# Fitting a nanobody to a HipA subdomain

This site poses a problem of mixed chemistry. Acidic and basic side chains lie among nonpolar ones, on helices and loops, so a binder must cover greasy surface without leaving charges or backbone groups short of partners. The target is the HipA N-terminal subdomain 1 domain-containing protein from Geotoga petraea.

Target sequence: MNELRVVHNRKKGRITVGYLKKIPEGYLFEYDENYLKNNKKIFFAKSKGNKFINKKMFAFFKSRLPDEKRPDIQEILESYGLKEYDDFELLARTKGKIMTDNYEFEKMK

Starting nanobody: EVQLVESGGGLVQAGESLRLSCAASGSTSNILLMGWYRQPPGKQREGVAAINIDGRTRYAESVKGRFAISKANAKNTVYLQMNSLRPEDTAVYYCKVITLFPSYWGQGTQVTVSS

Structure prediction before any mutation:
Amino acid sequence: MNELRVVHNRKKGRITVGYLKKIPEGYLFEYDENYLKNNKKIFFAKSKGNKFINKKMFAFFKSRLPDEKRPDIQEILESYGLKEYDDFELLARTKGKIMTDNYEFEKMK
Amino acid sequence: EVQLVESGGGLVQAGESLRLSCAASGSTSNILLMGWYRQPPGKQREGVAAINIDGRTRYAESVKGRFAISKANAKNTVYLQMNSLRPEDTAVYYCKVITLFPSYWGQGTQVTVSS
């Protein structure tokens, strides 16, 4: 079962936000139990609970991926050892980092 | 925006070595892949070597065993070590950076290998 830890890098240390998992129904995101004790939700703030399921990749994660239709997508895929576009695998292999925030993703073992 | 600065080109004799550098600055946290391309005189630009953020490398067959690509993540810099140079390696060498959004090209650095 593929699972990614969502980490927020802050001055005082690395904070585990939650976990993204690929499941038969699509994708599951679960907030870390301790995260919600001290922090606000980063998405689904208006929703109750700490577990969320979606058939498509959640927007928060999708925004950290190269566009599937870009002309050079095959060059990117090949550099990461992928034959076809796989959003979960790309997140794991790129770690989901972007310059506008300090989140990153770690593959669970 | 990403700005690329190549350096290390020049004139050398066959059999000698050169090391090219490409330093990326600006919005560099979204880089997915860095690489080198070359354009020989009168020919189309061709891929030479590439390295992704995992450190996985790829090479054109014509340079395998002679060229080595590496990176220094702290400096956002990629290097191309070119050993056992031959006259047919003569070209303008371009750095390319592929980001989450667009790709960027350097201005090129001339490498000339005389017999």
């Amino acid at each position: 079962m593929n699972e990614l830890r969502v980490v927020h890098n802050r001055k005082k240390g690395r904070i585990t936000v939650g976990y993204l998992k690929k499941i038969p129904e699509g994708y599951l995101f679960e907030y870390d139990e301790n995260y919600l004790k001290n922090n606000k939700k980063i998405f689904f703030a208006k929703s109750k609970g700490n577990k969320f399921i979606n058939k498509k990749m959640f927007a928060f994660f999708k925004s950290r991926l190269p566009d599937e239709k870009r002309p050079d997508i095959q060059e990117i895929l090949e550099s990461y050892g992928l034959k076809e576009y796989d959003d979960f695998e790309l997140l794991a292999r790129t770690k989901g980092k972007i310059m506008t925030d300090n989140y990153e993703f770690e593959k669970m073992k | 925006e990403v700005q690329l600065v190549e350096s290390g080109g020049g004139l050398v004799q066959a059999g000698e070595s050169l090391r090219l550098s490409c330093a990326a600055s600006g919005s560099t946290s979204n880089i997915l892949l860095m690489g080198w391309y070359r354009q020989p005189p009168g020919k189309q630009r061709e891929g030479v070597a590439a390295i992704n953020i995992d450190g996985r490398t790829r090479y054109a067959e014509s340079v395998k065993g002679r060229f080595a690509i590496s990176k220094a993540n702290a400096k956002n810099t990629v290097y191309l070590q070119m050993n056992s140079l031959r006259p047919e390696d003569t070209a303008v060498y371009y750095c390319k950076v592929i980001t989450l959004f667009p790709s960027y090209w350097g201005q090129g650095t001339q490498v000339t290998v005389s017999s």

Every structure and effect described here comes from computational prediction, not from measurement. Residues are numbered sequentially along each chain, without an antibody numbering scheme. Mutations are always in the nanobody, and each candidate is compared with the parent, the best design up to that point.

## The target's helix and the Met99 loop

The first candidate carries N52S and R56K in CDR2. Asn52 lies against target Ser79 and Tyr80 and hydrogen-bonds to the Ser79 backbone, while Arg56 bonds to the Tyr80 backbone. The candidate is predicted to bind worse and has no reliable pose. Both replacements keep the general chemistry but alter reach and geometry, which backbone hydrogen bonds may not tolerate.

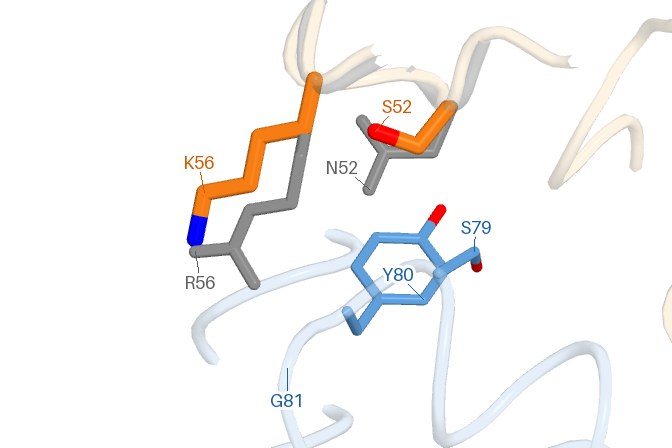
N52S and R56K laid onto the parent's pose near target Ser79, Tyr80 and Gly81, with old side chains gray, new ones orange and target residues blue. Each close-up shows one of several predicted models, with close polar atoms joined by dashes; only those that persist from model to model count as bonds in the text.

In CDR1, S29T and N30D alter residues that both hydrogen-bond to the backbone of target Met99. Predicted binding is worse, and the complex cannot be placed with confidence. Aspartate lacks asparagine's hydrogen-bond donor, a possible cause, although threonine's added branch could also matter.

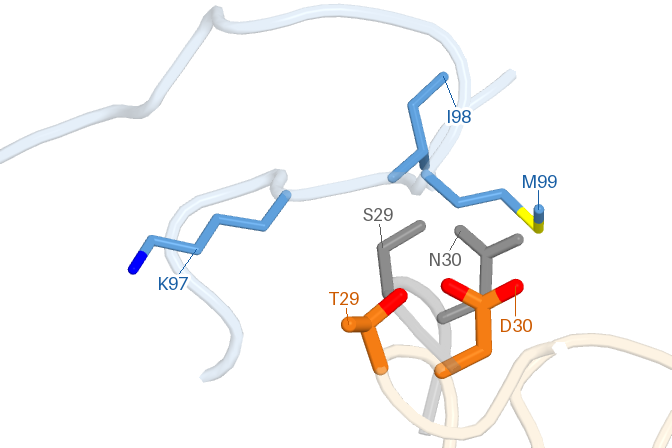
S29T and N30D beside target Lys97, Ile98 and Met99.

## Around target Glu75 and Arg70

K96S and F101L change CDR3, where Lys96 forms a salt bridge with target Glu75 and the Phe101 backbone bonds to target Arg70. This pair is predicted to bind far worse, with no dependable pose. Serine cannot replace the salt bridge, whereas leucine keeps its backbone groups, so the lost charge is the likelier explanation.

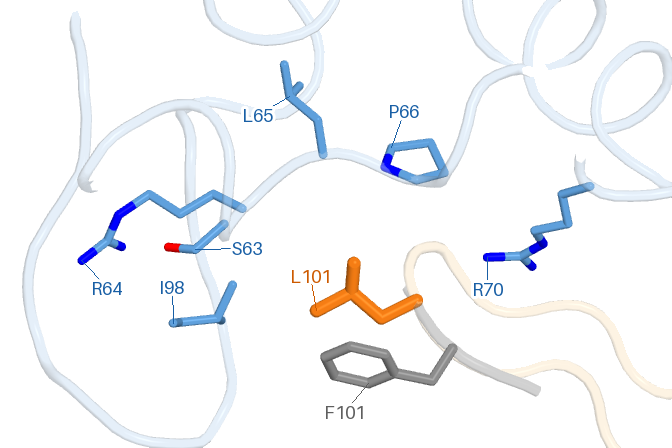
F101L near target Arg64, Pro66 and Arg70.

Next come L33N and P102L. Leu33 in CDR1 rests against target Glu75 and Ser79, and Pro102 in CDR3 only grazes target Arg70. The prediction is for worse binding. Asn33 finds no stable partner, Leu102 stays peripheral, and the nanobody shifts, gaining contacts elsewhere but losing the bonds from Ser29 and Asn30 to target Met99. A nonpolar side chain at 33 may help seat the binder.

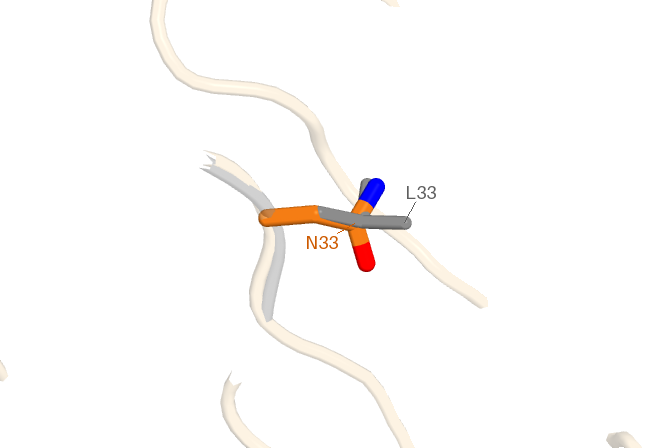
L33N with the old binder laid onto the new pose and no target residue close enough to draw.

## The edges of the site

N30S replaces an asparagine bonded to the target's Met99 backbone, and D54E lengthens a CDR2 aspartate that scarcely reaches target Tyr80 and Arg93. The candidate is predicted to bind better and becomes the parent. Glu54 now lies against both residues, Ser30 just brushes target Lys97, and Arg56 loses its bond to target Tyr80. Extending an acid toward a basic patch plausibly outweighs the lost bonds, though neither mutation is tested alone.

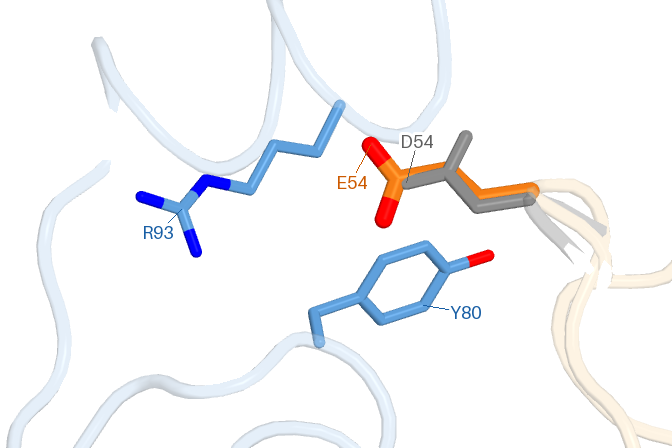
D54E beside target Tyr80 and Arg93.

L33E comes with S103Q. Leu33 contacts target Glu75 and Ser79, while Ser103 in CDR3 hydrogen-bonds to target Asp72. Binding is expected to be worse. Glu33 bonds to Ser79 but sits close to the like charge of Glu75, and Gln103 touches Asp72 without bonding. CDR2 also loses some packing. Repulsion probably contributes.

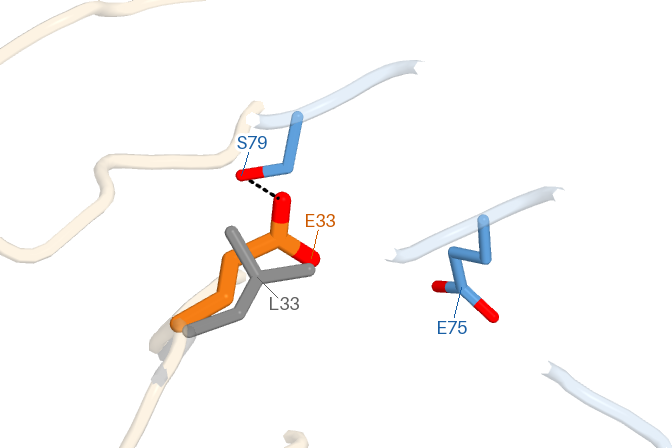
L33E beside target Glu75 and Ser79.

## The nonpolar patch around target Pro66

L32F and S103T change Leu32, which nestles among target Pro66, Ile76 and Thr94, and Ser103, the partner of target Asp72. The result is worse predicted binding. Thr103 keeps that bond and adds one to target Arg70. Phe32, however, trades Ile76 for target Leu65, and the binder's Leu100 loses target Pro66. The ring may disturb a fit that suits leucine.

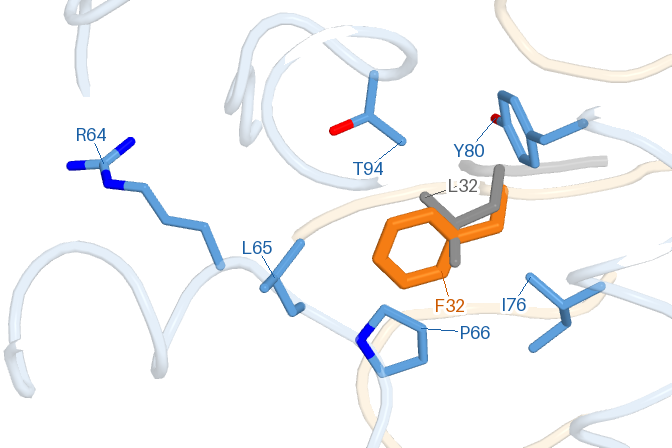
L32F among target Leu65, Pro66, Ile76 and Thr94.

Another candidate pairs L32F with L33F, replacing the leucines that face target Pro66 and Ile76 on one side and Glu75 and Ser79 on the other. It is predicted to bind far worse, and no trustworthy pose emerges. Adjacent rings may be too bulky here.

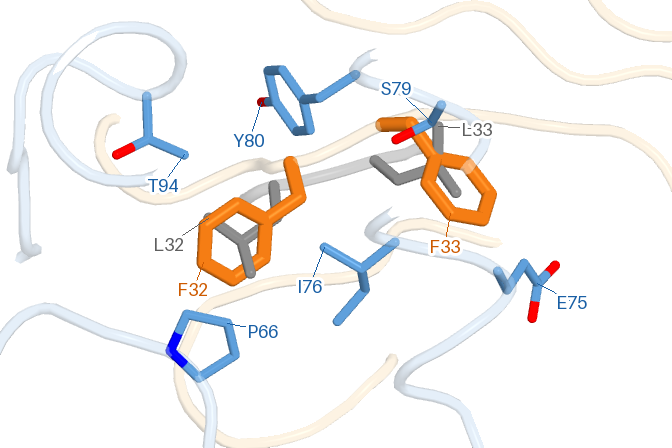
L32F and L33F near target Pro66, Glu75, Ile76 and Ser79.

N52W and L100E replace Asn52, bonded to the target's Ser79 backbone, and Leu100 of CDR3, which covers target Arg64, Leu65 and Pro66. Predicted binding is far worse, with the placement uncertain. Tryptophan may crowd the helix, and glutamate would bring charge onto largely nonpolar surface. Either could be responsible.

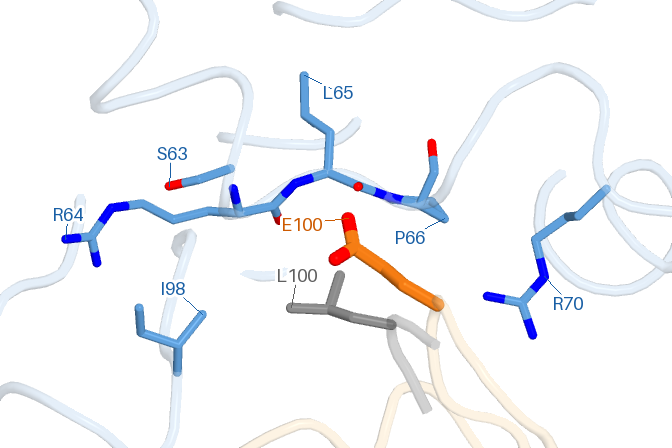
L100E laid onto the parent's pose near target Arg64, Leu65 and Pro66.

## CDR1 and its neighbours in CDR2

S27P and S29A replace serines that touch target Met99. In this parent, Ser29 also bonds to the backbone of target Ile98 and Met99. Predicted binding is essentially unchanged, and the parent stays. Pro27 and Ala29 still touch Met99, but the hydrogen bonds are gone, suggesting that they add little.

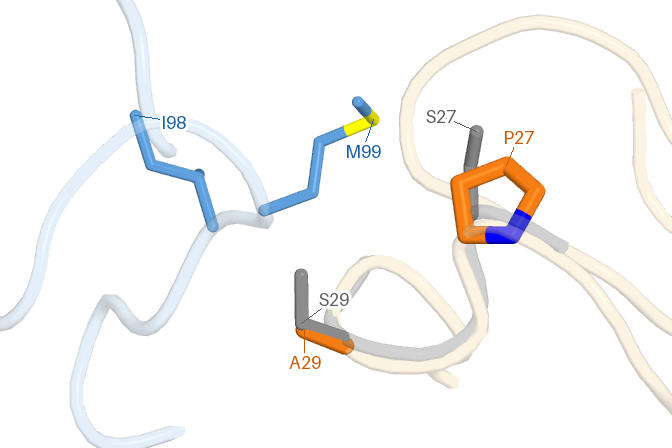
S27P and S29A beside target Ile98 and Met99.

With L32Y and R56L, Leu32 in the Pro66 patch changes alongside Arg56, now only loosely near target Glu78 through Gly81. The candidate is predicted to bind far worse. Tyr32 bonds to the target's Arg64 backbone but leaves Ile76, and Leu56 hardly meets the target. Ile53 loses target Thr94, and Glu54 loses target Tyr80 and Arg93. The new bond apparently cannot pay for the disrupted packing.

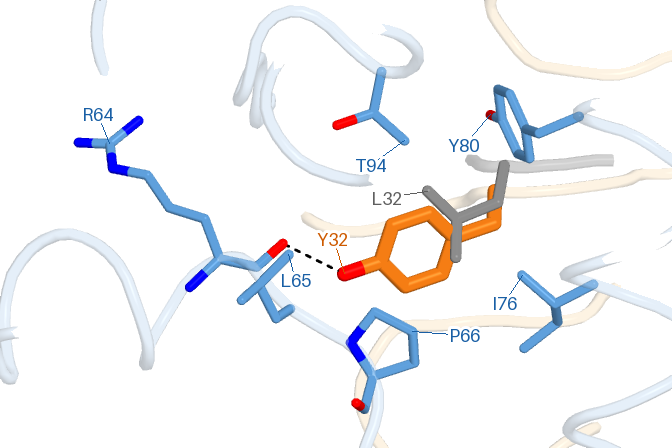
L32Y among target Arg64, Pro66, Ile76 and Thr94.

L32K and E54Q exchange Leu32, against target Pro66 and Ile76, and Glu54, against target Tyr80 and Arg93. Far worse binding is predicted, without a credible pose. Lysine would place a charge in the nonpolar patch, while glutamine removes one that suits the basic edge. Both may hurt.

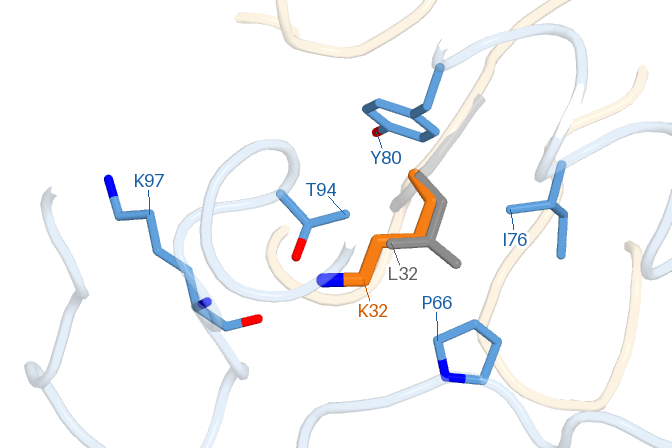
L32K laid onto the parent's pose near target Pro66, Ile76 and Tyr80.

## Contacts with target Tyr80, Ser79 and Arg70

I53S and F101S replace Ile53, which leans on target Tyr80 and Thr94, and Phe101, whose backbone bonds to target Arg70. This candidate is predicted to bind better and takes over as parent. Ser53 bonds to Tyr80 through both backbone and side chain, and Glu54 gains a salt bridge with target Lys95. Ser101 only skims Arg70. Ser30 meets target Ile98, while Ser27 and Ser29 leave target Met99. The smaller residue at 53 may let CDR2 settle closer, though its effect is not isolated.

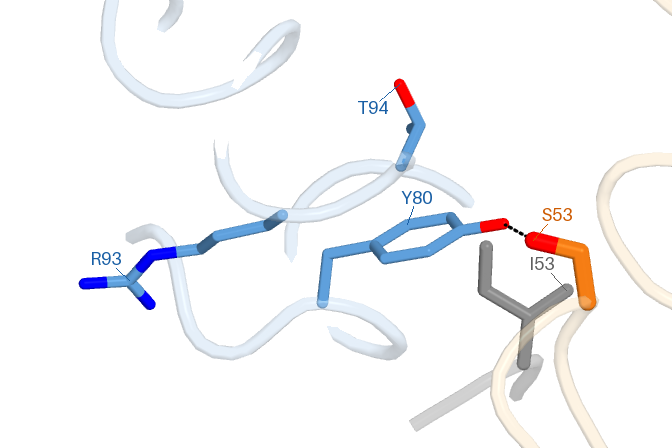
I53S near target Tyr80, Arg93 and Thr94.

L33V and P102D change Leu33, against target Glu75 and Ser79, and Pro102, at the fringe of target Arg70. Predicted binding is better, making this the new parent. Val33 touches Ser79 alone, and the Asp102 backbone bonds to Arg70. Arg56 gains bonds to the target's Glu78 and Ser79 backbone, while Ser103 releases target Asp72. Valine may fit by being compact and nonpolar, and replacing proline frees a backbone NH. Leucine at 102 did that too without gaining the bond, so aspartate's charge or the accompanying mutation may matter.

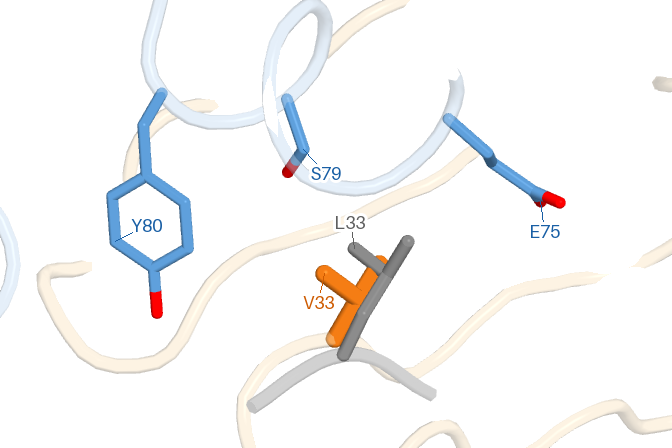
L33V near target Glu75, Ser79 and Tyr80.

## Target Glu78 and the Arg64 to Pro66 stretch

R58N and L100E replace Arg58 of CDR2, lying along target Glu78, and Leu100, over target Arg64 through Pro66. The pair is predicted to bind far worse and yields no settled pose. Glu100 has now fared this way with different partners, which suggests that charge is unwelcome there.

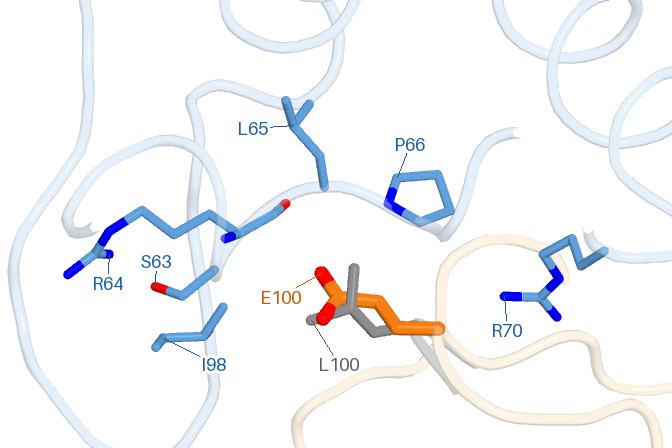
L100E laid onto the parent's pose near target Leu65, Pro66 and Arg70.

R58F and L100A alter the same contacts with target Glu78 and Arg64 through Pro66. Predicted binding is far worse. Ala100 keeps the backbone bond to target Arg70 but loses leucine's packing, and Phe58 moves to target Ser79. Val33 loses Ser79, and bonds from Ser30 and Arg56 disappear. Position 100 seems to need nonpolar bulk, although losing Arg58 may contribute.

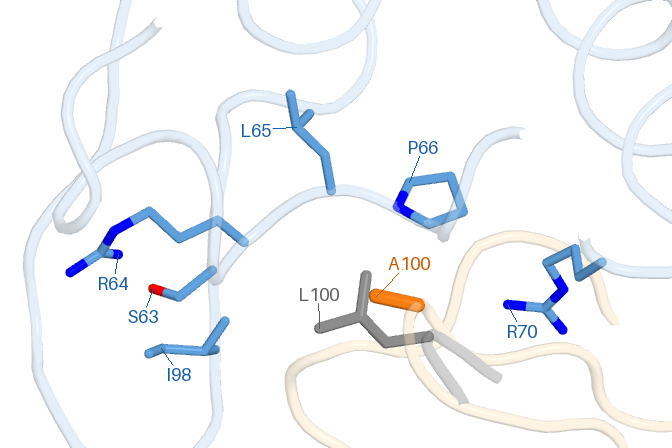
L100A near target Arg64, Leu65, Pro66 and Arg70.

## What this target wants

The best design carries N30S, L33V, I53S, D54E, F101S and P102D. It is predicted to bind far better than the starting nanobody, with a confidently modelled interface.

Final nanobody: EVQLVESGGGLVQAGESLRLSCAASGSTSSILVMGWYRQPPGKQREGVAAINSEGRTRYAESVKGRFAISKANAKNTVYLQMNSLRPEDTAVYYCKVITLSDSYWGQGTQVTVSS

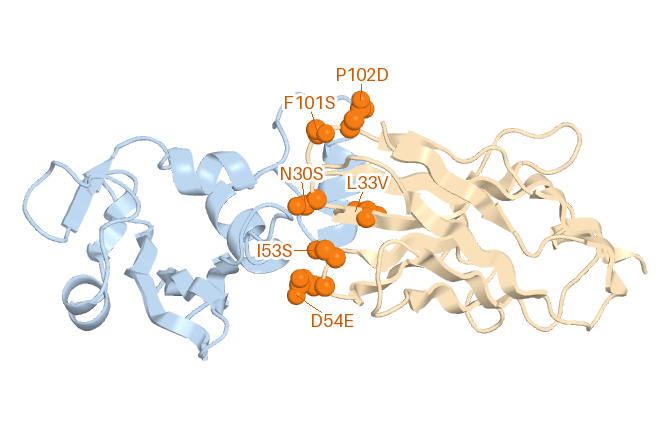
The whole final complex, with the target pale blue, the binder pale orange and side chains that differ from the start as orange spheres.

The predictions favor leucines at binder positions 32 and 100, covering the target patch formed by Leu65, Pro66 and Ile76, with compact, nonpolar Val33 beside target Ser79. In CDR2 they favor Asn52, Ser53 and Arg56 bonding to target Glu78 through Tyr80, Arg58 alongside Glu78, and Glu54 pairing with target Lys95 and Lys97. The binder's Lys96 and Tyr37 partner target Glu75, while its backbone at 99, 100 and 102 holds target Arg70. The side chains at 27, 29 and 101 appear less demanding.

Because mutations came in pairs, these individual preferences remain inferences. The predictions argue against rings or charge at 32, polar or bulky residues at 33, an acid or a very small side chain at 100, and removing the positive charge that faces target Glu75.